Q: What is the target, and where is its site?

A: It is a DUF370 domain-containing protein from Bacillota. The site spans helices, strands and loops, mixing charged and hydrophobic residues.

Q: Here is the target sequence: MFIHLSNNESVSEKNIVGIFNLETASMQSDTREFLKQKQKELRTVSLGDDIPEAFVLCDDEYAETVYFTCISAKALAKRGQKAL

And the starting antibody Fv: VH: EVQLVQSGGDLVQPGGSLRLSCAVSGFTFSSYGMTWVRQAPGRGLEWVSLITPGGSAYYADSVKGRFTISRDNSKNTLYLQMNSLRVEDTAVYYCAREISFLPYTWTFAYWGQGTLVTVSS VL: DIQMTQSPSALSASVGDRVTITCQASQDISTFLNWYQQKPGKAPKLLIYDATELHTGVPSRFSGGGSGTDFTFTISSLQPEDIATYYCHQDSNLPWTFGQGTKVELK

Predicted starting complex, target first:
């Protein structure tokens, strides 16, 4: 079962740790430090050219990956409910 | 070529109102957070308010409920509506833009020239 | 609220002197600390962000260091144009707060 984060990217729902509104979550310094560290580790994927609205934290057997998406956290959460 | 041009400073009486403006150019305004910082005469810098690209507003406790930050993306203009003004609100007010459109830091690389607000009877 | 304490409040130094200013945060702010220069009648100018990163166009005689609660700002060789007031600023937690400033004057 997977969730589309863009037209060209989807992730397995079982690997999703969290879906976060980027603007409000990044007001917290712990979140900003975490995102900065993941960017330095080359563990971020930007899914579009515009300013992202959400980030999705994924954790599989091998690594944590952060996806920046222009799809809102609310819209992504609805996609997870429908298992599409 | 980033420019922030401020206006709207004045002398007002306590209890009065005033709206400050910060007209911007040289960047995509809607993509950046904006901030107001003030400096009382002979004093240090004090953060007043910020507004995110998405329009969420945050305020210092000293101005909460009296000041309203807003933005008009179609006019590339940031505003600060100041109501119920007090003598201690007397300061030079600066508008500023964050350094990056990603919200990793709220570091202010670009500043307006400041505008003086004097609250006196 | 996070209190930012600068030391000293003022100093006098000669051209060519090494100048050091410290900033202490009341709690851990990681590297979310910035340094600004302000000359009389002018807006502040960003010199250093993220504790150690030199902003574009800033002379290399300026440097920053530290993390956590204890931060330093250094001018390796003071120039006449460096006469200003310097502020530290934390952007770790709202409300954003500034140090009280350090006035640097020529001796």
């Amino acid at each position: 079962m997977f969730i589309h984060l863009s037209n060209n990217e989807s992730v397995s729902e079982k690997n999703i740790v969290g879906i976060f509104n980027l603007e409000t979550a990044s007001m917290q310094s712990d979140t900003r430090e975490f995102l900065k560290q993941k960017q330095k580790e080359l563990r971020t994927v930007s899914l579009g050219d515009d300013i992202p609205e959400a980030f999705v934290l994924c954790d599989d057997e091998y690594a944590e990956t952060v996806y920046f998406t222009c799809i809102s956290a609310k819209a992504l959460a609805k996609r997870g409910q429908k298992a599409l | 070529e980033v420019q922030l041009v401020q206006s709207g400073g004045d002398l007002v009486q306590p209890g009065g109102s005033l709206r400050l403006s910060c007209a911007v150019s040289g960047f995509t305004f809607s993509s950046y957070g904006m901030t107001w910082v003030r400096q009382a005469p002979g004093r240090g810098l004090e953060w007043v308010s910020l507004i995110t690209p998405g329009g969420s507003a945050y305020y210092a406790d000293s101005v909460k409920g009296r000041f309203t930050i807003s933005r008009d993306n179609s006019k590339n203009t940031l505003y600060l509506q100041m109501n119920s003004l007090r003598v201690e609100d007397t300061a030079v007010y600066y508008c500023a833009r964050e350094i990056s459109f990603l919200p990793y830091t709220w570091t202010f690389a670009y500043w307006g020239q400041g505008t003086l607000v004097t609250v006196s009877s | 609220d996070i209190q930012m304490t600068q030391s000293p409040s003022a100093l006098s130094a000669s051209v060519g002197d090494r100048v050091t200013i410290t900033c202490q945060a009341s709690q851990d702010i990681s590297t979310f600390l910035n340094w600004y220069q302000q000359k009389p009648g002018k807006a502040p100018k960003l010199l250093i962000y993220d504790a150690t990163e030199l902003h574009t166009g800033v002379p290399s005689r300026f440097s920053g260091g530290g993390s956590g609660t204890d931060f330093t700002f250094t001018i390796s060789s003071l120039q006449p144009e460096d006469i200003a007031t310097y502020y530290c600023h934390q952007d770790s937690n709202l409300p954003w707060t500034f140090g009280q400033g350090t006035k640097v004057e020529l001796k």

How should I read the trials?

A: All structures, and all gains or losses in binding, are computed rather than measured. Each trial mutates the baseline, the best design so far. Numbering is sequential along each chain; binder residues are marked VH or VL, and unmarked ones are the target's.

Q: The start has no reliably modelled pose. What is your verdict on VH G54R in CDR-H2 with VL S30R in CDR-L1?

A: Favourable; predicted binding rises, and this becomes the baseline. VH Arg54 forms a salt bridge with Glu53 and hydrogen-bonds to Glu23 and the Ile51 backbone. VL Arg30 pairs with Asp30 and hydrogen-bonds to Ser29. Complementary charge plausibly helps, though neither mutation is isolated.

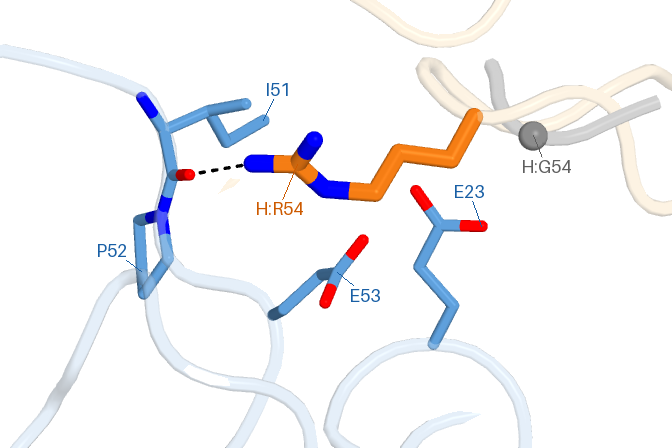
VH G54R beside Glu23, Ile51 and Glu53, with old side chains gray, new ones orange and target residues blue. Throughout, dashed lines are the polar contacts of just the one model drawn; the description keeps to bonds found in a majority of the models.

Q: VH Tyr104 in CDR-H3 rests against Leu35, and the VL Ser92 backbone bonds to Arg32. Up, down or flat after VH Y104W with VL S92H?

A: Down, as predicted. VH Trp104 reaches Arg32, Lys36, Gln39 and Phe68 too, while VL His92 meets Ser29, which VL Phe32 loses. The contacts don't clearly explain the drop.

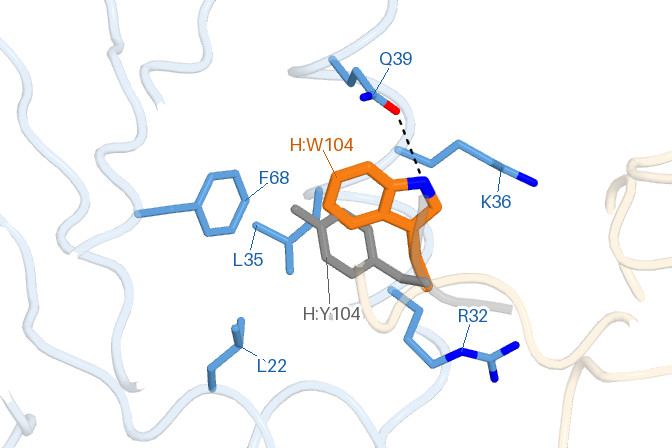
VH Y104W with Arg32, Leu35, Lys36, Gln39 and Phe68.

Q: VH Pro103 has no steady partner; VL Phe32 lies against Ser29, Arg32 and Glu33. What follows from VH P103A with VL R30Q+F32L+S92F, also replacing the Asp30 and Arg32 partners?

A: Much weaker predicted engagement, with no dependable pose. Losing charge and an aromatic ring together may be responsible.

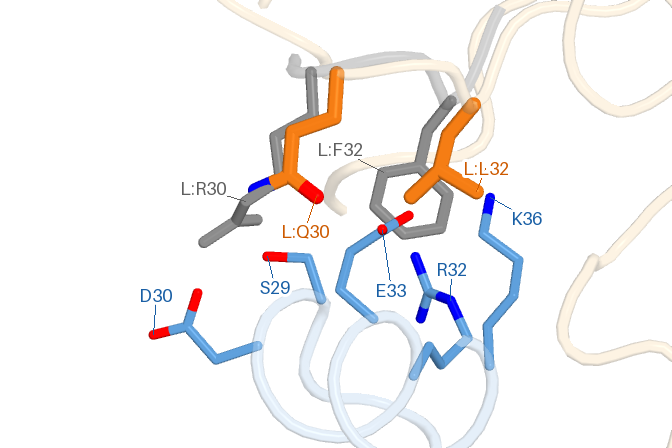
VL R30Q+F32L near Ser29, Asp30, Arg32 and Glu33.

Q: VL Thr31 hydrogen-bonds to Lys36. Does changing it, the Glu53 salt bridge and those same proline and phenylalanine positions, through VH R54G+P103V with VL T31W+F32Y, make the binder stickier?

A: No, it is predicted to be far less sticky, and the pose becomes uncertain. Removing the arginine is one suspect among several.

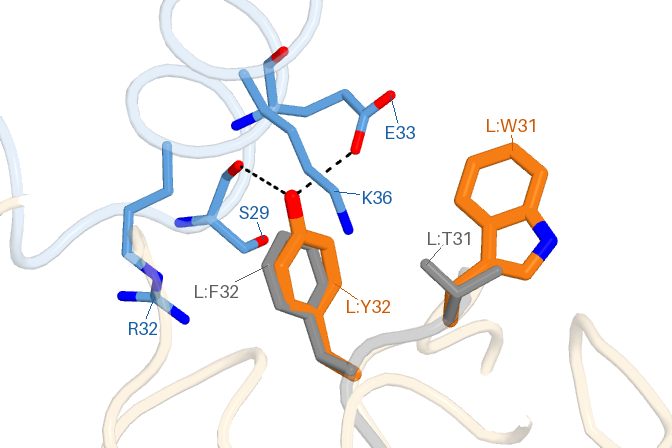
VL T31W+F32Y near Ser29, Arg32, Glu33 and Lys36.

Q: Your verdict on VH Y104F with VL F32T, altering the rings against Leu35 and Arg32?

A: Unfavourable; computed binding falls. VH Phe104 touches Leu35, Lys36 and Gln39, but VL Thr32 only grazes Glu33, and VL Asp50 sits near that like charge. Lost packing and repulsion could both contribute.

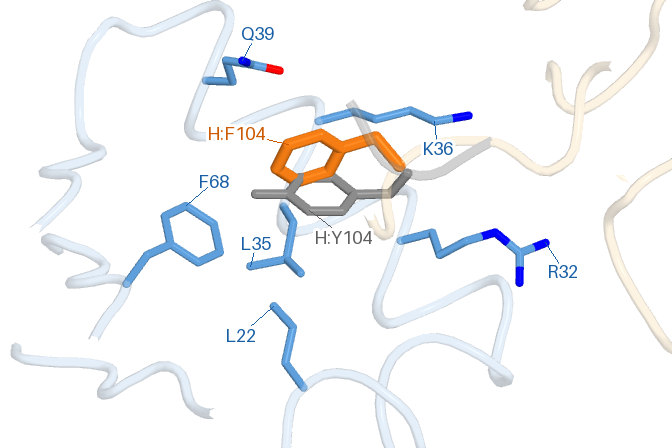
VH Y104F with Leu35, Lys36 and Gln39.

Q: VH Phe101 touches Ile51, and VL Thr31 bonds to Lys36. Which way does binding go after VH F101W with VL T31S?

A: Flat, in the prediction. VH Trp101 adds Leu22 and Glu23, and VL Ser31 keeps the bond. Both apparently preserve the useful chemistry.

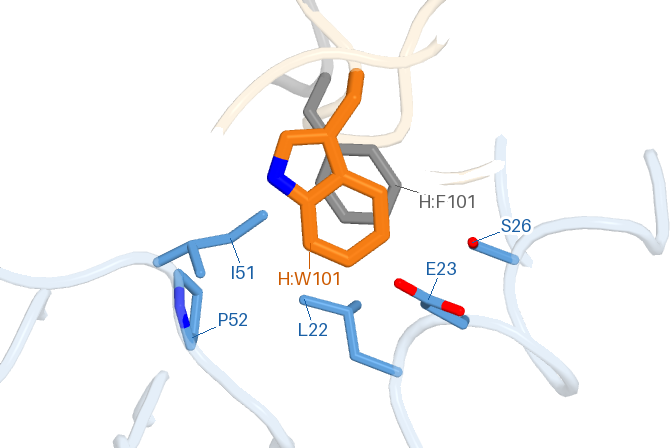
VH F101W with Leu22, Glu23 and Ile51.

Q: VH Tyr58 leans on Met27; VH Leu102 has no regular contact. What does VH Y58I+L102I do to engagement?

A: Probably no change is the prediction. VH Ile58 still covers Met27 and VH Ile102 finds Phe68, suggesting that branched hydrophobic side chains are tolerated here.

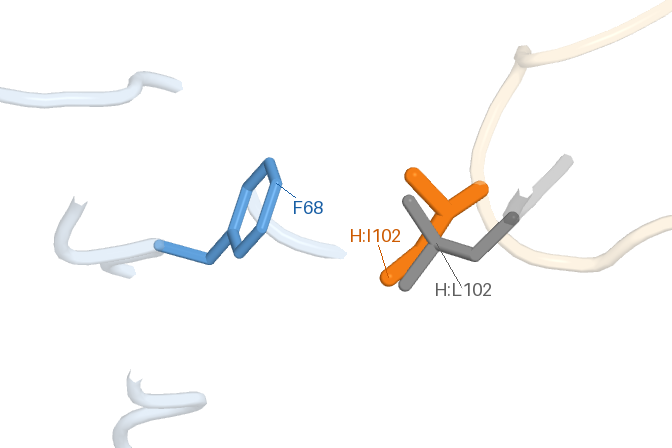
VH L102I beside Phe68.

Q: VH Ser56 brushes Glu23, and VL Arg30 pairs with Asp30. Is VH S56T with VL R30I stickier?

A: No, it is expected to be about unchanged. VH Thr56 still brushes Glu23, and VL Ile30 rests on Glu33. The Asp30 salt bridge goes, as does one from VL Asp91 to Arg32, so neither seems essential here.

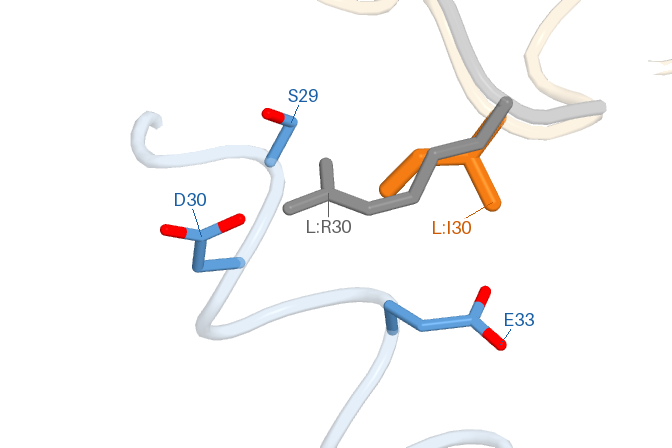
VL R30I near Ser29, Asp30 and Glu33.

Q: How do you judge VH R54H with VL F32D, replacing the Glu53 partner and the ring beside Glu33?

A: Strongly unfavourable; predicted binding drops and no trustworthy pose remains. Histidine is mostly uncharged, and aspartate might repel Glu33.

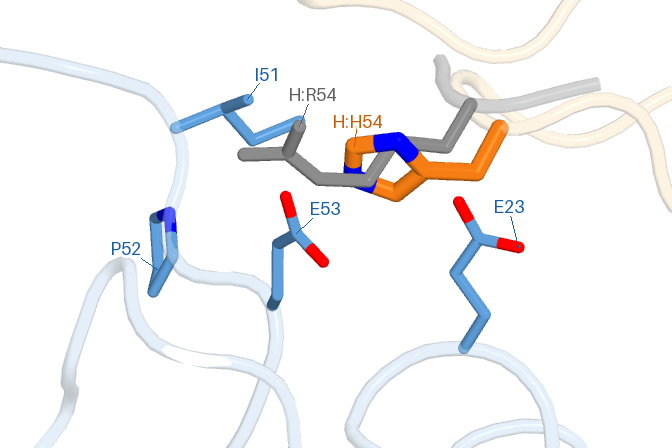
VH R54H near Glu23, Ile51 and Glu53.

Q: Up, down or flat for VH R54G+Y104I, at the Glu53 and Leu35 contacts?

A: Down, computationally. VH Gly54 and VH Ile104 offer only backbone hydrogen bonds, to Glu23 and Arg32 respectively. The missing salt bridge and packing probably cost binding.

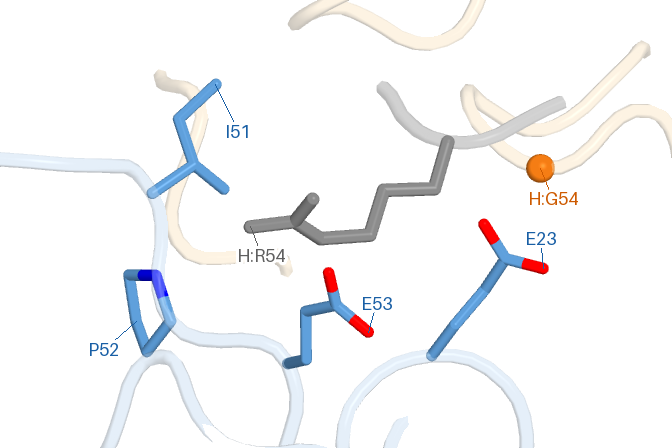
VH R54G near Glu23, Ile51 and Glu53.

Q: VL Asp91 and VL Ser92 both hold Arg32, VH Tyr58 covers Met27, and VH Leu102 lacks a steady contact. What comes of VH Y58A+L102I with VL D91Y+S92G?

A: Weaker predicted engagement. VL Tyr91 cannot form the salt bridge, VL Gly92 bonds to Ser29 instead, and VH Ile102 meets Pro52. VH Ala58 and VH Trp106 both miss Met27, so uncovering that methionine may matter.

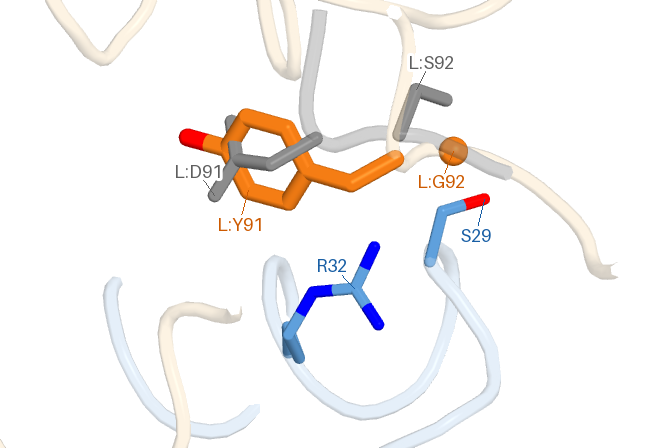
VL D91Y+S92G with Ser29 and Arg32.

Q: In CDR-H3, VH Leu102 and VH Pro103 have no steady partners, VH Tyr104 touches Leu35 and VH Trp106 touches Met27. Is VH L102Y+P103T+Y104W+W106F stickier?

A: Yes, it is predicted to be, and becomes the baseline. VH Trp104 spreads across Arg32, Leu35, Lys36 and Phe68 and hydrogen-bonds to Gln39. VH Phe106 meets Ser26, Met27 and Arg32; VH Tyr102 skims Gln39 and Pro52; VH Thr103 stays unengaged. Broader aromatic packing may help, but the same tryptophan appeared in a losing pair, so context matters.

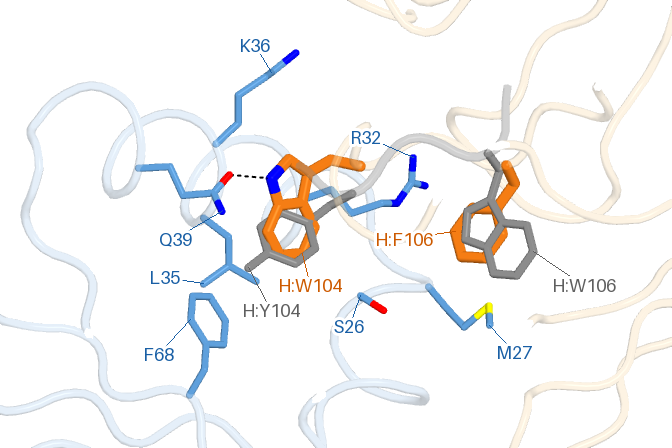
VH Y104W+W106F with Met27, Arg32, Leu35, Gln39 and Phe68.

Q: What about VH R54G+S56T+W104F with VL S30 restored by R30S, changing both added arginines, the Gln39 partner and a serine skirting Glu23 and Thr24?

A: Unfavourable; modelled binding declines. VH Phe104 keeps the packing but loses its hydrogen bonds, VH Thr56 grazes Glu23, and the arginines' salt bridges vanish. Those polar losses are the likely cause.

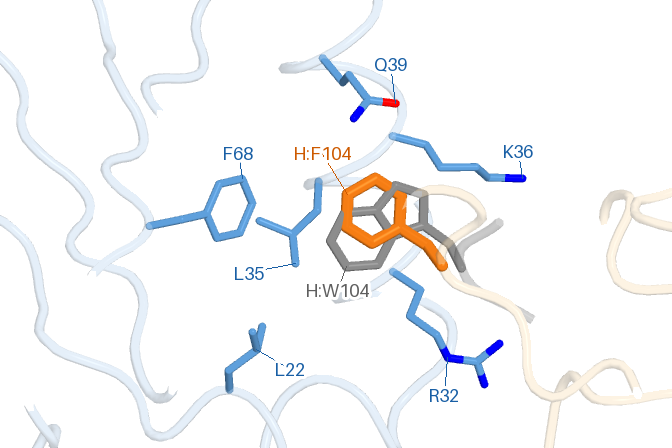
VH W104F with Arg32, Leu35, Gln39 and Phe68.

Q: VH Arg54 now pairs with Glu23 and Glu53, while VH Phe101 covers Leu22, Ile51 and Pro52. Which direction for VH R54H+F101S?

A: Down, by prediction. VH His54 stays in contact without salt bridges, and VH Ser101 loses hold of the hydrophobic patch. Either could explain it.

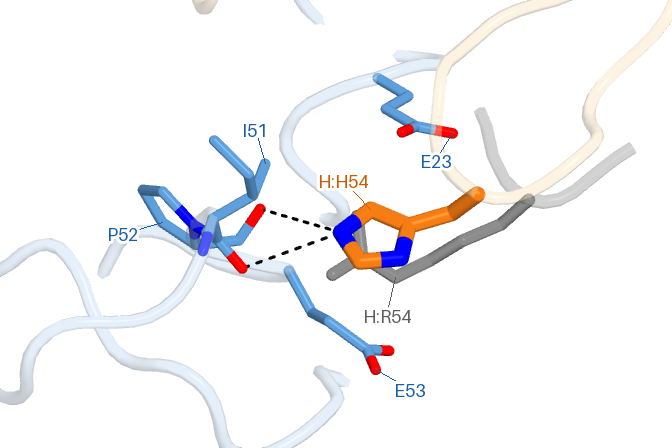
VH R54H with Glu23, Ile51, Pro52 and Glu53.

Q: VH Thr28 in CDR-H1 makes no lasting contact, and VH Thr52 hydrogen-bonds to Glu23. How does VH T28K+T52R affect engagement?

A: It is predicted to strengthen, giving a new baseline. VH Arg52 bonds to Ser26 and the Glu23 backbone and lies along Met27. VH Ser56 now bonds to Glu23, though VH Arg54 loses that salt bridge. VH Lys28 hovers near Asp49 and Asp50. Longer reach and positive charge may both help.

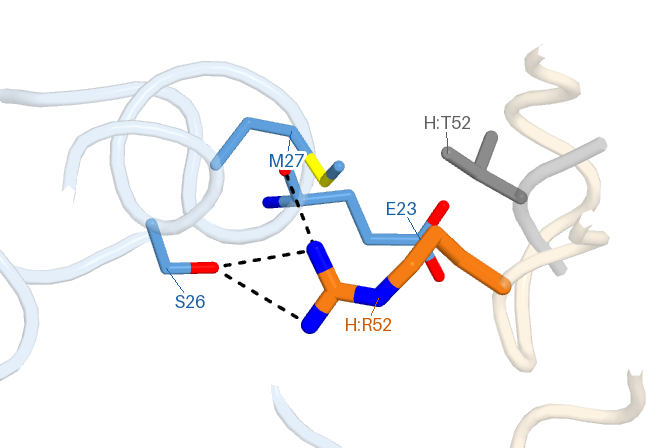
VH T52R with Glu23, Ser26 and Met27.

Q: VH Pro53 sits against Ile51, and VL Ser92 bonds to Arg32. Does VH P53I with VL S92H add stickiness?

A: No, the prediction is less sticky. Both contacts survive, VH Ile53 bonds to Glu23 and VL His92 to Ser29. However, VH Ser31 leaves Ile51 and VH Tyr102 loses a bond to Gln39, perhaps reflecting a shifted fit.

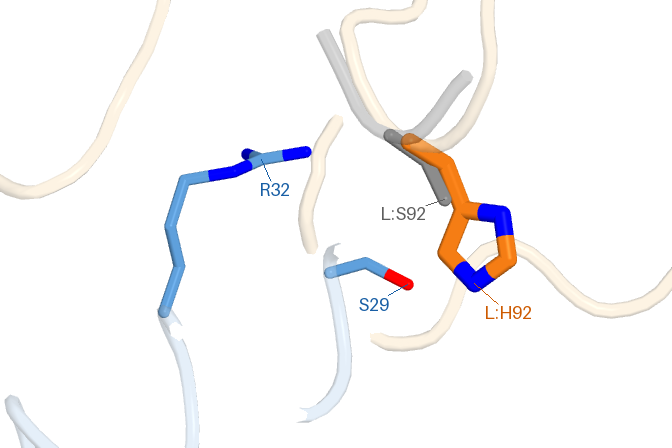
VL S92H with Ser29 and Arg32.

Q: Which design is best overall?

A: The one carrying VH T28K+T52R+G54R+L102Y+P103T+Y104W+W106F and VL S30R. It is predicted to bind far better than the start, with moderate confidence in the interface.

Its sequence is: VH: EVQLVQSGGDLVQPGGSLRLSCAVSGFKFSSYGMTWVRQAPGRGLEWVSLIRPRGSAYYADSVKGRFTISRDNSKNTLYLQMNSLRVEDTAVYYCAREISFYTWTFTFAYWGQGTLVTVSS VL: DIQMTQSPSALSASVGDRVTITCQASQDIRTFLNWYQQKPGKAPKLLIYDATELHTGVPSRFSGGGSGTDFTFTISSLQPEDIATYYCHQDSNLPWTFGQGTKVELK

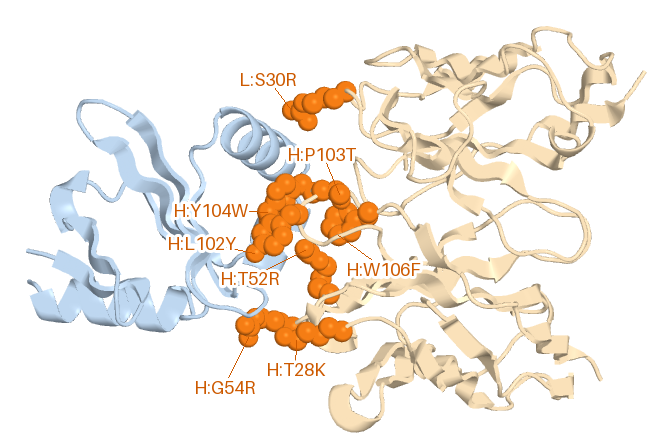
The final complex, with target pale blue, binder pale orange and mutated side chains as orange spheres.

Q: What does this target want from a binder?

A: The predictions favour arginines at VH 52 and 54, facing Glu23, Ser26, Asp50 and Glu53. They favour aromatics at VH 101 over Ile51, VH 104 across Leu35 and Phe68, and VL 32 against Arg32, plus hydrophobic cover for Met27 from VH 58 and 106. VL Asp91 and VL Asp50 pair with Arg32 and Lys36, while VL Arg30 seems replaceable by isoleucine.

They argue against replacing VH Arg54, VL Phe32 or VL Ser92, and against very small side chains at VH 58 or 101. Every such trial lost predicted binding, though always with other mutations present.